Student: The target is an Fe-S cluster protector protein from Nitrososphaerota, or possibly one domain of it: MIDCIKCKMSKESIEIMNFKGDLGVEIKESVCNECFLEWENDMQMKVMNEYRLDLSNKEHREFLIKKMREFFTLIETEL

The starting design is a 74-residue minibinder: MSEEEIDRRVNRIKEEILELLRTEGLAPDRLIREFQRRIREIFREVRSAGLMPHLRRSVIRAMMDIVLEIEEHQ

Predicted starting complex, target first:
């Protein structure tokens, strides 16, 4: 159980996290499994479609990561 | 084809792309285009409308994993 920063509830931590690095650690420590799955299963696709992202484009990759951080209410990074 | 088989095939392609990133140093735009190319073959094989939502979720999840690895690699 962790105190999720997104939903503000004590819920189960993320069970499966495939990506590593500082962002992956930050998400796993701060976001519950339910909110993480909401991003993975639904919101990510909506963001890509709404903004017509082409992930072969570096600026679009950076934008998608920024939207993920915003969705989880993580502290905005400097870019 | 089952939901589990879809996940296995998508995940296998993801791991192949990540291996190319780690060992060959291909440019990120080429990695993403190659992922999309290989995934398109799965979309051609899945003809069931009932499986299409699962396939889309699986692909989006894998694509995000690749994107995050690319950004961490830089």
């Amino acid at each position: 159980m962790i105190d999720c920063i997104k939903c503000k509830m004590s819920k189960e931590s993320i069970e499966i996290m495939n990506f590593k690095g500082d962002l992956g650690v930050e998400i796993k420590e701060s976001v519950c499994n339910e909110c993480f799955l909401e991003w993975e299963n639904d919101m990510q696709m909506k963001v890509m479609n709404e903004y017509r992202l082409d992930l072969s484009n570096k600026e679009h990759r950076e934008f998608l990561i920024k939207k993920m951080r915003e969705f989880f209410t993580l502290i905005e990074t400097e870019l | 084809m089952s939901e589990e088989e879809i996940d296995r095939r998508v995940n296998r392609i993801k791991e192949e792309i990540l291996e190319l990133l780690r060992t060959e140093g291909l440019a990120p735009d080429r990695l993403i285009r190659e992922f999309q190319r290989r995934i398109r073959e799965i979309f051609r094989e899945v003809r069931s409308a009932g499986l299409m939502p699962h396939l889309r979720r699986s692909v989006i999840r894998a694509m995000m994993d690749i994107v995050l690895e690319i950004e961490e690699h830089q």

Where do they meet?

Tutor: The binder's third helix lies against target helices bearing Gln44, Met45, Arg61 and Ile65, and reaches a target loop at Asn18 to Gly21. Its second helix meets another target loop at Leu55 and Ser56. All structures and binding effects here, however plausible, are computed rather than measured.

Student: The start is our first working design. Round one makes two replacements, Arg61→Glu and Glu71→Arg. The binder's Arg61 touches target Glu40, while Glu71 forms a salt bridge with the target's own Arg61. How does the variant bind by comparison?

Tutor: It is predicted to bind about as well, so neither replacement stays. Binder Glu61 faces a like charge in target Glu40, and Arg71 loses the bridge but still touches target Ile65. Relief from repulsion by nearby target Glu62 may offset those costs.

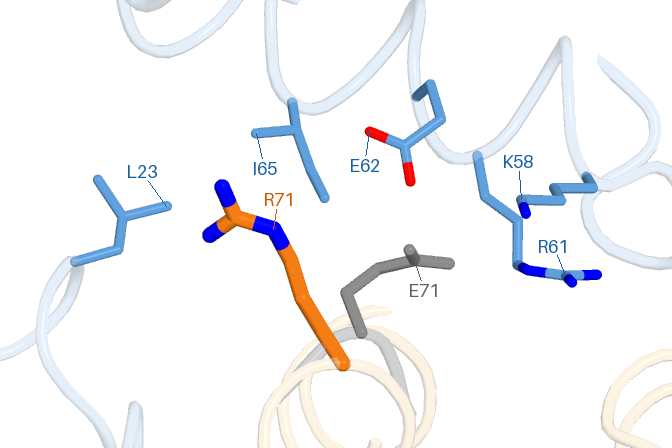
Glu71→Arg, with the old side chain gray, the new one orange, and target residues including Arg61, Glu62 and Ile65 blue. Here and below, any dashes link polar atoms that lie close in one sampled model; the discussion ignores those that don't recur across predictions.

Student: Binder Arg57 rests on target Asn41. Is Arg57→Asn expected to enhance or reduce affinity?

Tutor: It is expected to do neither, and arginine stays. The shorter asparagine only grazes target Asn41 and Met45, which suggests that the original contact contributes little.

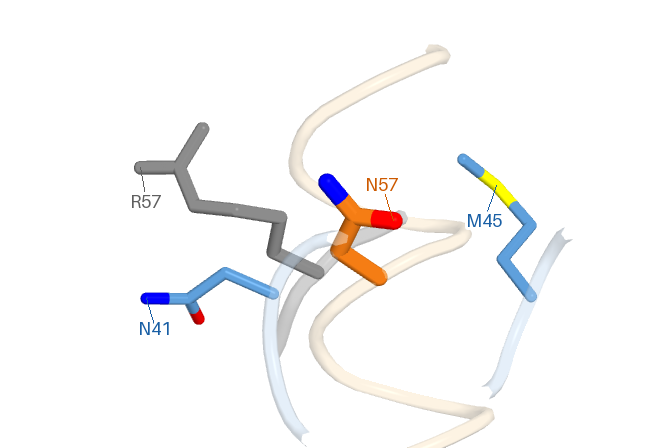
Arg57→Asn beside target Asn41 and Met45.

Student: Binder Ile32 sits against target Leu55 and Ser56. Would you classify Ile32→Ala as affinity-enhancing, affinity-reducing or neutral?

Tutor: Affinity-reducing, by prediction, so it is dropped. The binder cannot be placed reliably, leaving no new contacts to describe. Alanine's methyl group is probably too small to cover the target's leucine.

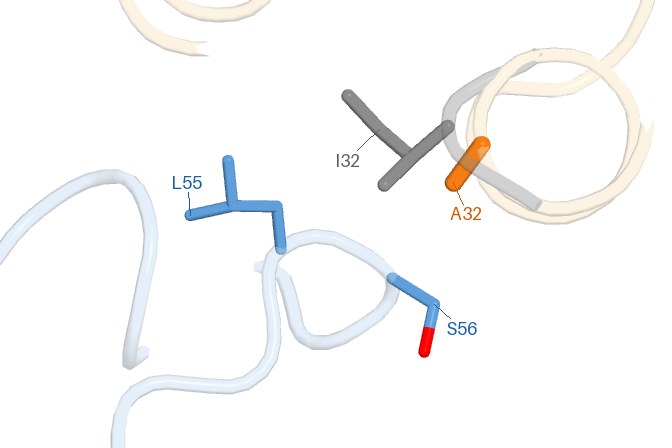
Ile32→Ala with target Leu55 and Ser56.

Student: In the third helix, Ile60 contacts target Gln44, Met45 and Met48. Is Ile60→Val neutral for binding?

Tutor: No, it is predicted to be beneficial, and it enters the working design. Valine gives up target Met48, keeps the other two contacts and adds a backbone hydrogen bond to target Gln44. Being one carbon smaller may let the helix settle more comfortably in this particular design.

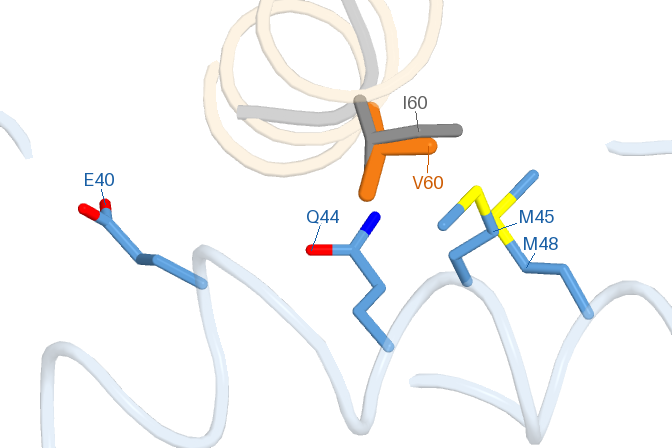
Ile60→Val among target Gln44, Met45 and Met48.

Student: Binder Asp65 hydrogen-bonds to target Asn18 near the like-charged Glu40, and binder Ile70 just brushes target Arg61. True or false: with Asp65→Lys and Ile70→Trp, the binder no longer binds as well as the working design.

Tutor: True, predicted binding is far weaker, and both are discarded. No dependable arrangement of the complex emerges. A lost hydrogen bond or the bulk of tryptophan could be responsible, but the pair cannot be separated.

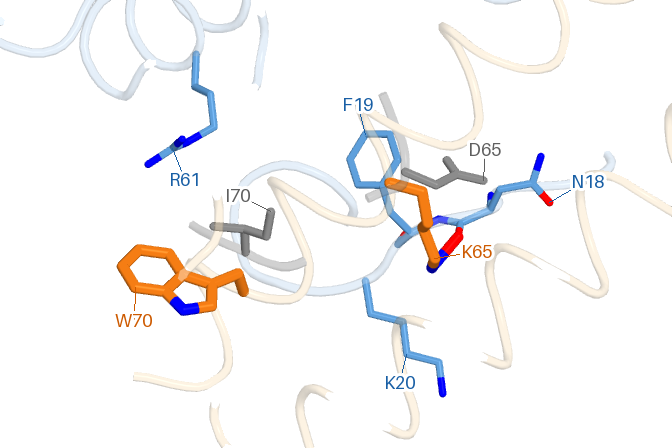
Asp65→Lys and Ile70→Trp with target Asn18, Phe19, Lys20 and Arg61.

Student: Back at binder Ile32, on target Leu55 and Ser56, how does Ile32→Thr compare with the working design?

Tutor: It binds more weakly in the prediction, so isoleucine remains. Threonine reaches both target residues, but it is smaller and more polar, and likely offers the leucine less hydrophobic surface.

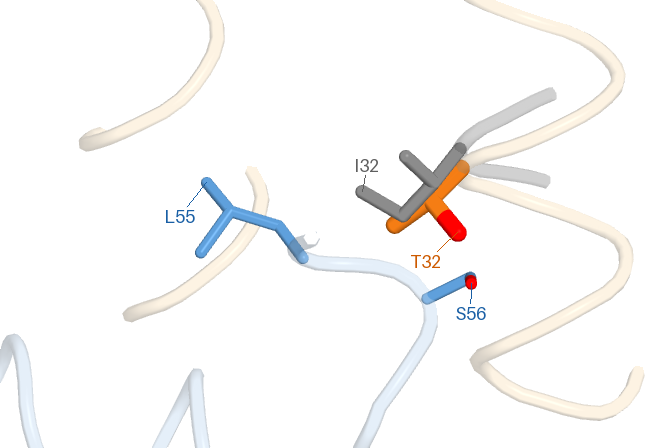
Ile32→Thr against target Leu55 and Ser56.

Student: Binder Met63 also touches target Leu55, from the third helix. Should we expect Met63→Gln to raise or lower affinity?

Tutor: It is expected to raise it, and Gln63 joins Val60 in the working design. Glutamine still lies against target Leu55, so the contacts do not explain the gain. Perhaps a polar tip on a side chain of similar length suits a partly exposed position.

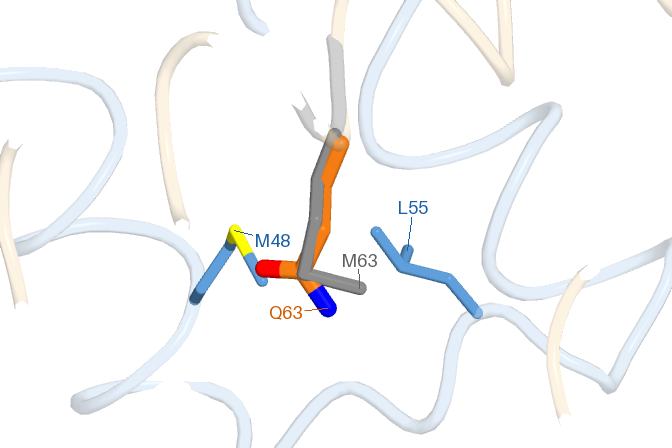
Met63→Gln near target Met48 and Leu55.

Student: In the second helix, Pro28 scarcely reaches target Arg61, while binder Val60 meets target Gln44 and Met45. How would you classify Pro28→Ala with Val60→Ile?

Tutor: As strongly affinity-reducing in the model, so neither is kept. Both positions keep much the same contacts. Elsewhere, binder Met64 loses target Trp39, and binder Asp29 gains a salt bridge to target Arg61. The binder may shift, but neither replacement can be blamed alone.

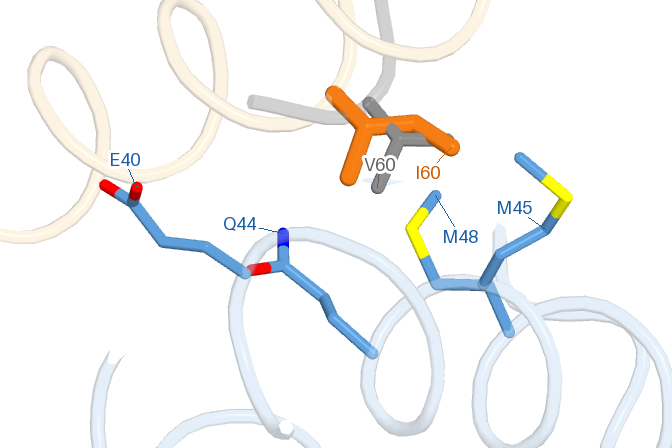
Val60→Ile with target Glu40, Gln44, Met45 and Met48.

Student: The next round pairs Val60→Ile, at that same site, with Glu72→Ser. Binder Glu72 lies against target Gly21. Is the combination neutral?

Tutor: No, it is computed to be detrimental and is set aside. Ile60 lacks the backbone hydrogen bond to target Gln44, and Ser72 hardly reaches target Lys20 and Gly21. Either loss could matter.

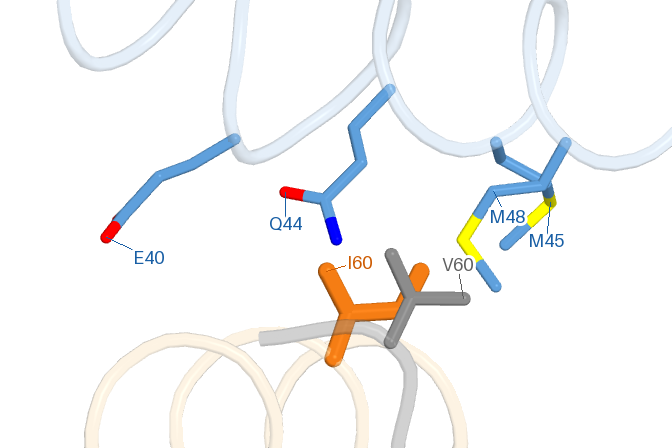
Val60→Ile beside target Gln44, Met45 and Met48.

Student: True or false: Glu72→Thr alone, changing the residue that meets target Gly21, weakens binding.

Tutor: True, it is predicted to bind less well, and glutamate stays. Like serine, threonine only skims target Lys20 and Gly21. Glutamate's length, and perhaps its negative charge near that lysine, seem to suit this loop.

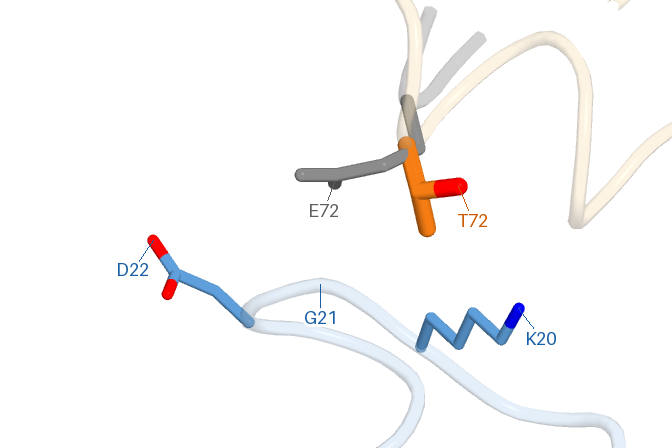
Glu72→Thr by target Lys20, Gly21 and Asp22.

Student: Binder Glu71 now forms salt bridges with target Lys58 and Arg61, and binder Pro28 grazes that arginine. How does a variant with Pro28→Ala and Glu71→Ile bind?

Tutor: More weakly than the working design, as modelled, so it is dropped. Ala28 remains marginal, while Ile71 touches target Ile65 but cannot form salt bridges. Their loss is a plausible cause, though alanine may contribute.

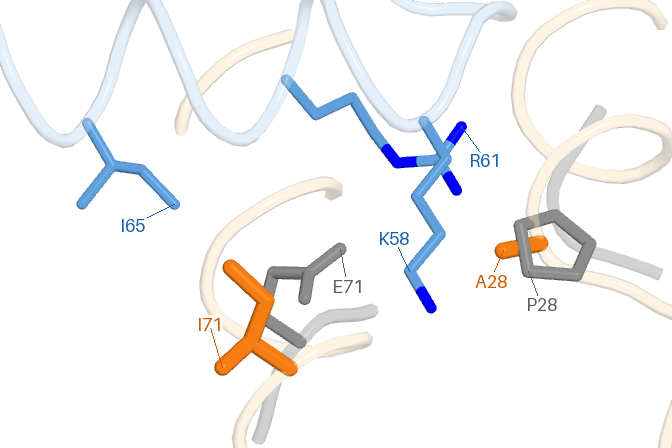
Glu71→Ile and Pro28→Ala with target Lys58, Arg61 and Ile65.

Student: Binder Met64 nestles among target Phe19, Trp39, Gln44, Leu64 and Met68. Is Met64→Tyr expected to enhance or reduce affinity?

Tutor: It is expected to reduce it greatly, so methionine is retained. The modelled complex is too uncertain to give contacts. This mostly hydrophobic pocket probably accommodates a flexible chain better than a rigid ring tipped with a hydroxyl.

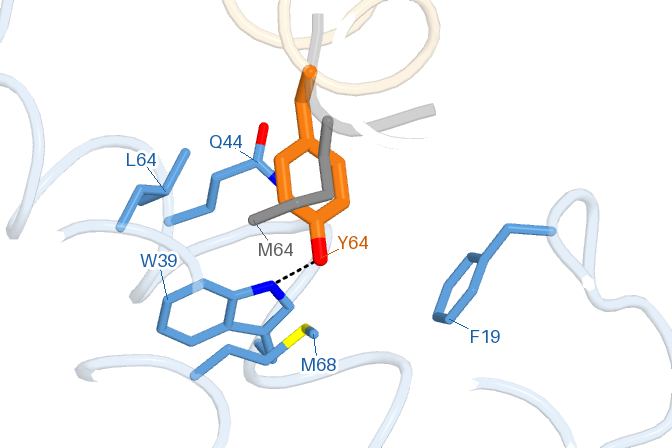
Met64→Tyr amid target Phe19, Trp39, Gln44, Leu64 and Met68.

Student: How would you classify Pro28→Asp, where the proline makes only glancing contact with target Arg61?

Tutor: Neutral in the prediction, so proline stays. Asp28 lies against that arginine and forms a salt bridge with it. The cost of drawing both charges away from water may cancel their attraction.

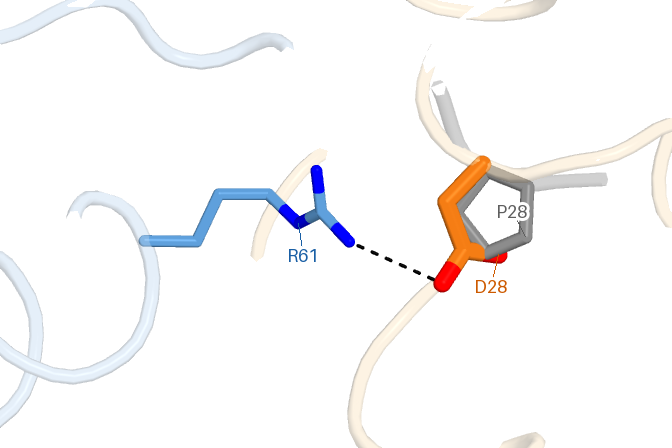
Pro28→Asp next to target Arg61.

Student: Binder Ile32 touches target Leu55 and Ser56, and binder Leu68 touches target Phe19 and Ile65. Are Ile32→Trp and Leu68→Gly together neutral?

Tutor: No, they are predicted to be beneficial, and both enter the working design. Trp32 keeps both contacts and hydrogen-bonds to the backbone of target Leu55. Gly68 has only faint contact with target Phe19 and Lys20, and binder Arg56 gains a hydrogen bond to target Asn49. Tryptophan's broad ring and NH group offer a likely explanation, but this round cannot divide the credit.

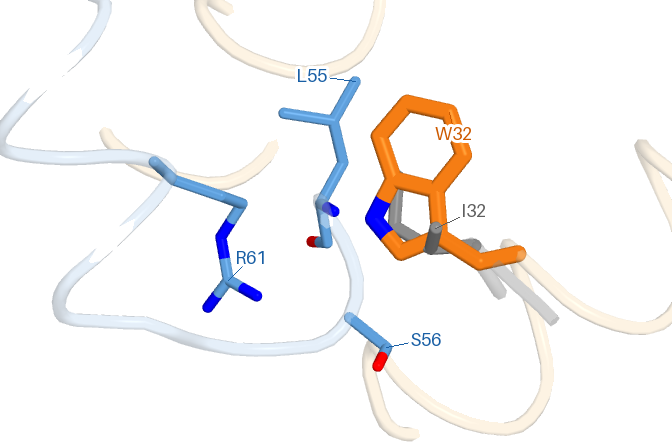
Ile32→Trp with target Leu55, Ser56 and Arg61.

Student: Binder Val60 still meets target Gln44 and Met45, and binder Glu71 still pairs with target Lys58 and Arg61. True or false: Val60→Ile with Glu71→Ile binds less well than this working design.

Tutor: True, and by a large predicted margin, so neither is adopted. Ile60 preserves valine's contacts, whereas Ile71 keeps target Ile65 but forfeits the bridges. That hints at the lost charge pairing as the cause.

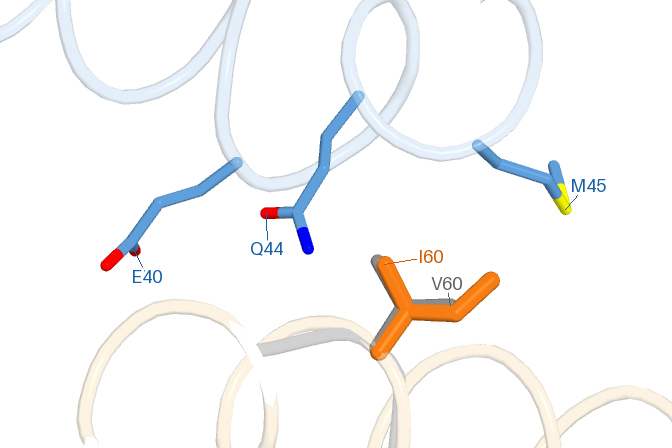
Val60→Ile near target Glu40, Gln44 and Met45.

Student: Binder Pro28 and Ile70 now both press against target Arg61. How does Pro28→Ala with Ile70→Trp compare?

Tutor: Its computed binding is far weaker, and the working design stands. Ala28 scarcely touches target Ser56 and Arg61, Trp70 still meets the arginine, and binder Glu71 loses its bridge to target Lys58. The fit around the arginine may be disturbed, though neither replacement is seen alone.

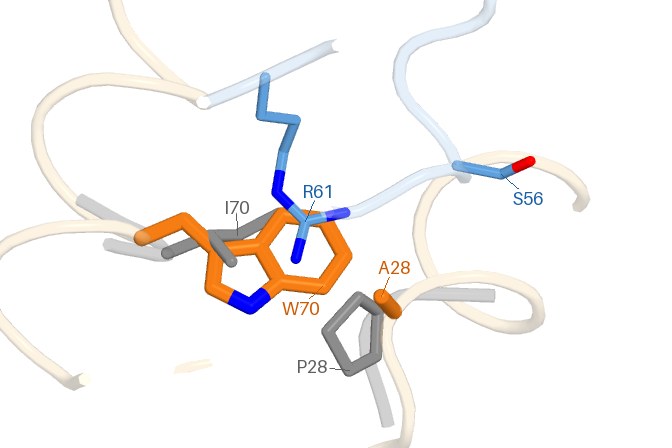
Pro28→Ala and Ile70→Trp around target Ser56 and Arg61.

Student: Is Val60→Ile by itself, at the contact with target Gln44 and Met45, expected to raise or lower affinity?

Tutor: It is expected to do neither, so valine stays. Isoleucine keeps those contacts and the backbone hydrogen bond, although binder Arg56 loses its bond to target Asn49. Valine's earlier advantage apparently depends on the surrounding design. This also points to Glu71→Ile as the main cost when those two are paired.

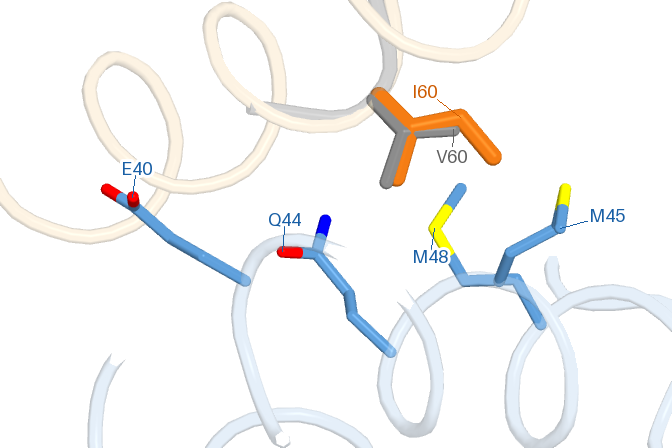
Val60→Ile against target Gln44, Met45 and Met48.

Student: Binder Trp32 covers target Leu55 and Ser56 and bonds to the leucine's backbone. How would you classify Trp32→Ile together with Val60→Ile at the target's Gln44 and Met45?

Tutor: As affinity-reducing, by prediction, so the pair is dropped. Ile32 touches target Leu55, Ser56 and Arg61, and Ile60 adds target Met48, but both positions lose their hydrogen bonds. Since Val60→Ile alone is about neutral here, removing tryptophan probably accounts for the decline.

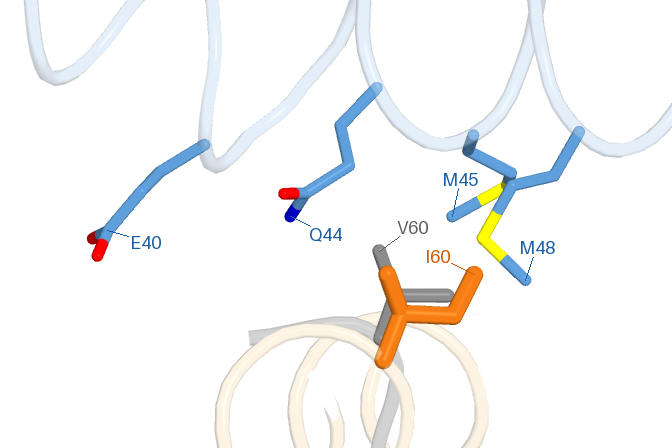
Val60→Ile among target Glu40, Gln44, Met45 and Met48.

Student: Which design ranks best overall?

Tutor: The one carrying Ile32→Trp, Ile60→Val, Met63→Gln and Leu68→Gly. It is predicted to bind far better than the start, with a confidently modelled interface. Its sequence is: MSEEEIDRRVNRIKEEILELLRTEGLAPDRLWREFQRRIREIFREVRSAGLMPHLRRSVVRAQMDIVGEIEEHQ

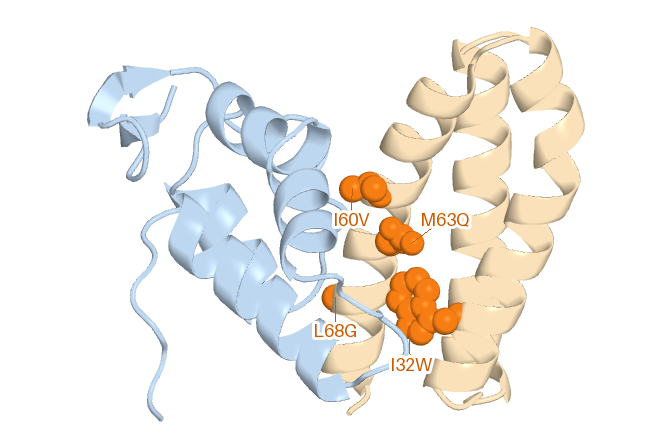
The whole final complex, with the target pale blue, the binder pale orange, and side chains that differ from the start as orange spheres.

Student: What does this target want from a binder?

Tutor: The predictions favor a hydrophobic center, with flexible binder Met64 in the pocket around target Phe19, Trp39 and Met68. Binder Val67 adds contacts with target Leu55, Arg61 and Ile65, though it is never varied. At binder position 32 they favor tryptophan, which can both cover target Leu55 and bond to its backbone. Glutamine is preferred to methionine at 63, and valine at 60 matches or beats isoleucine. Glycine at 68 is acceptable alongside Trp32, with no evidence that it helps by itself.

Toward the end of the third helix, they favor long acidic side chains: Glu71 facing target Lys58 and Arg61, and Glu72 reaching target Lys20 and Gly21. An extra salt bridge from position 28 brings no clear predicted gain.

They disfavor small residues at 32, tyrosine at 64, isoleucine at 71 and short polar residues at 72. Variants with binder Ala28, Lys65 or Trp70 also fare worse, although each of those appears only alongside another replacement.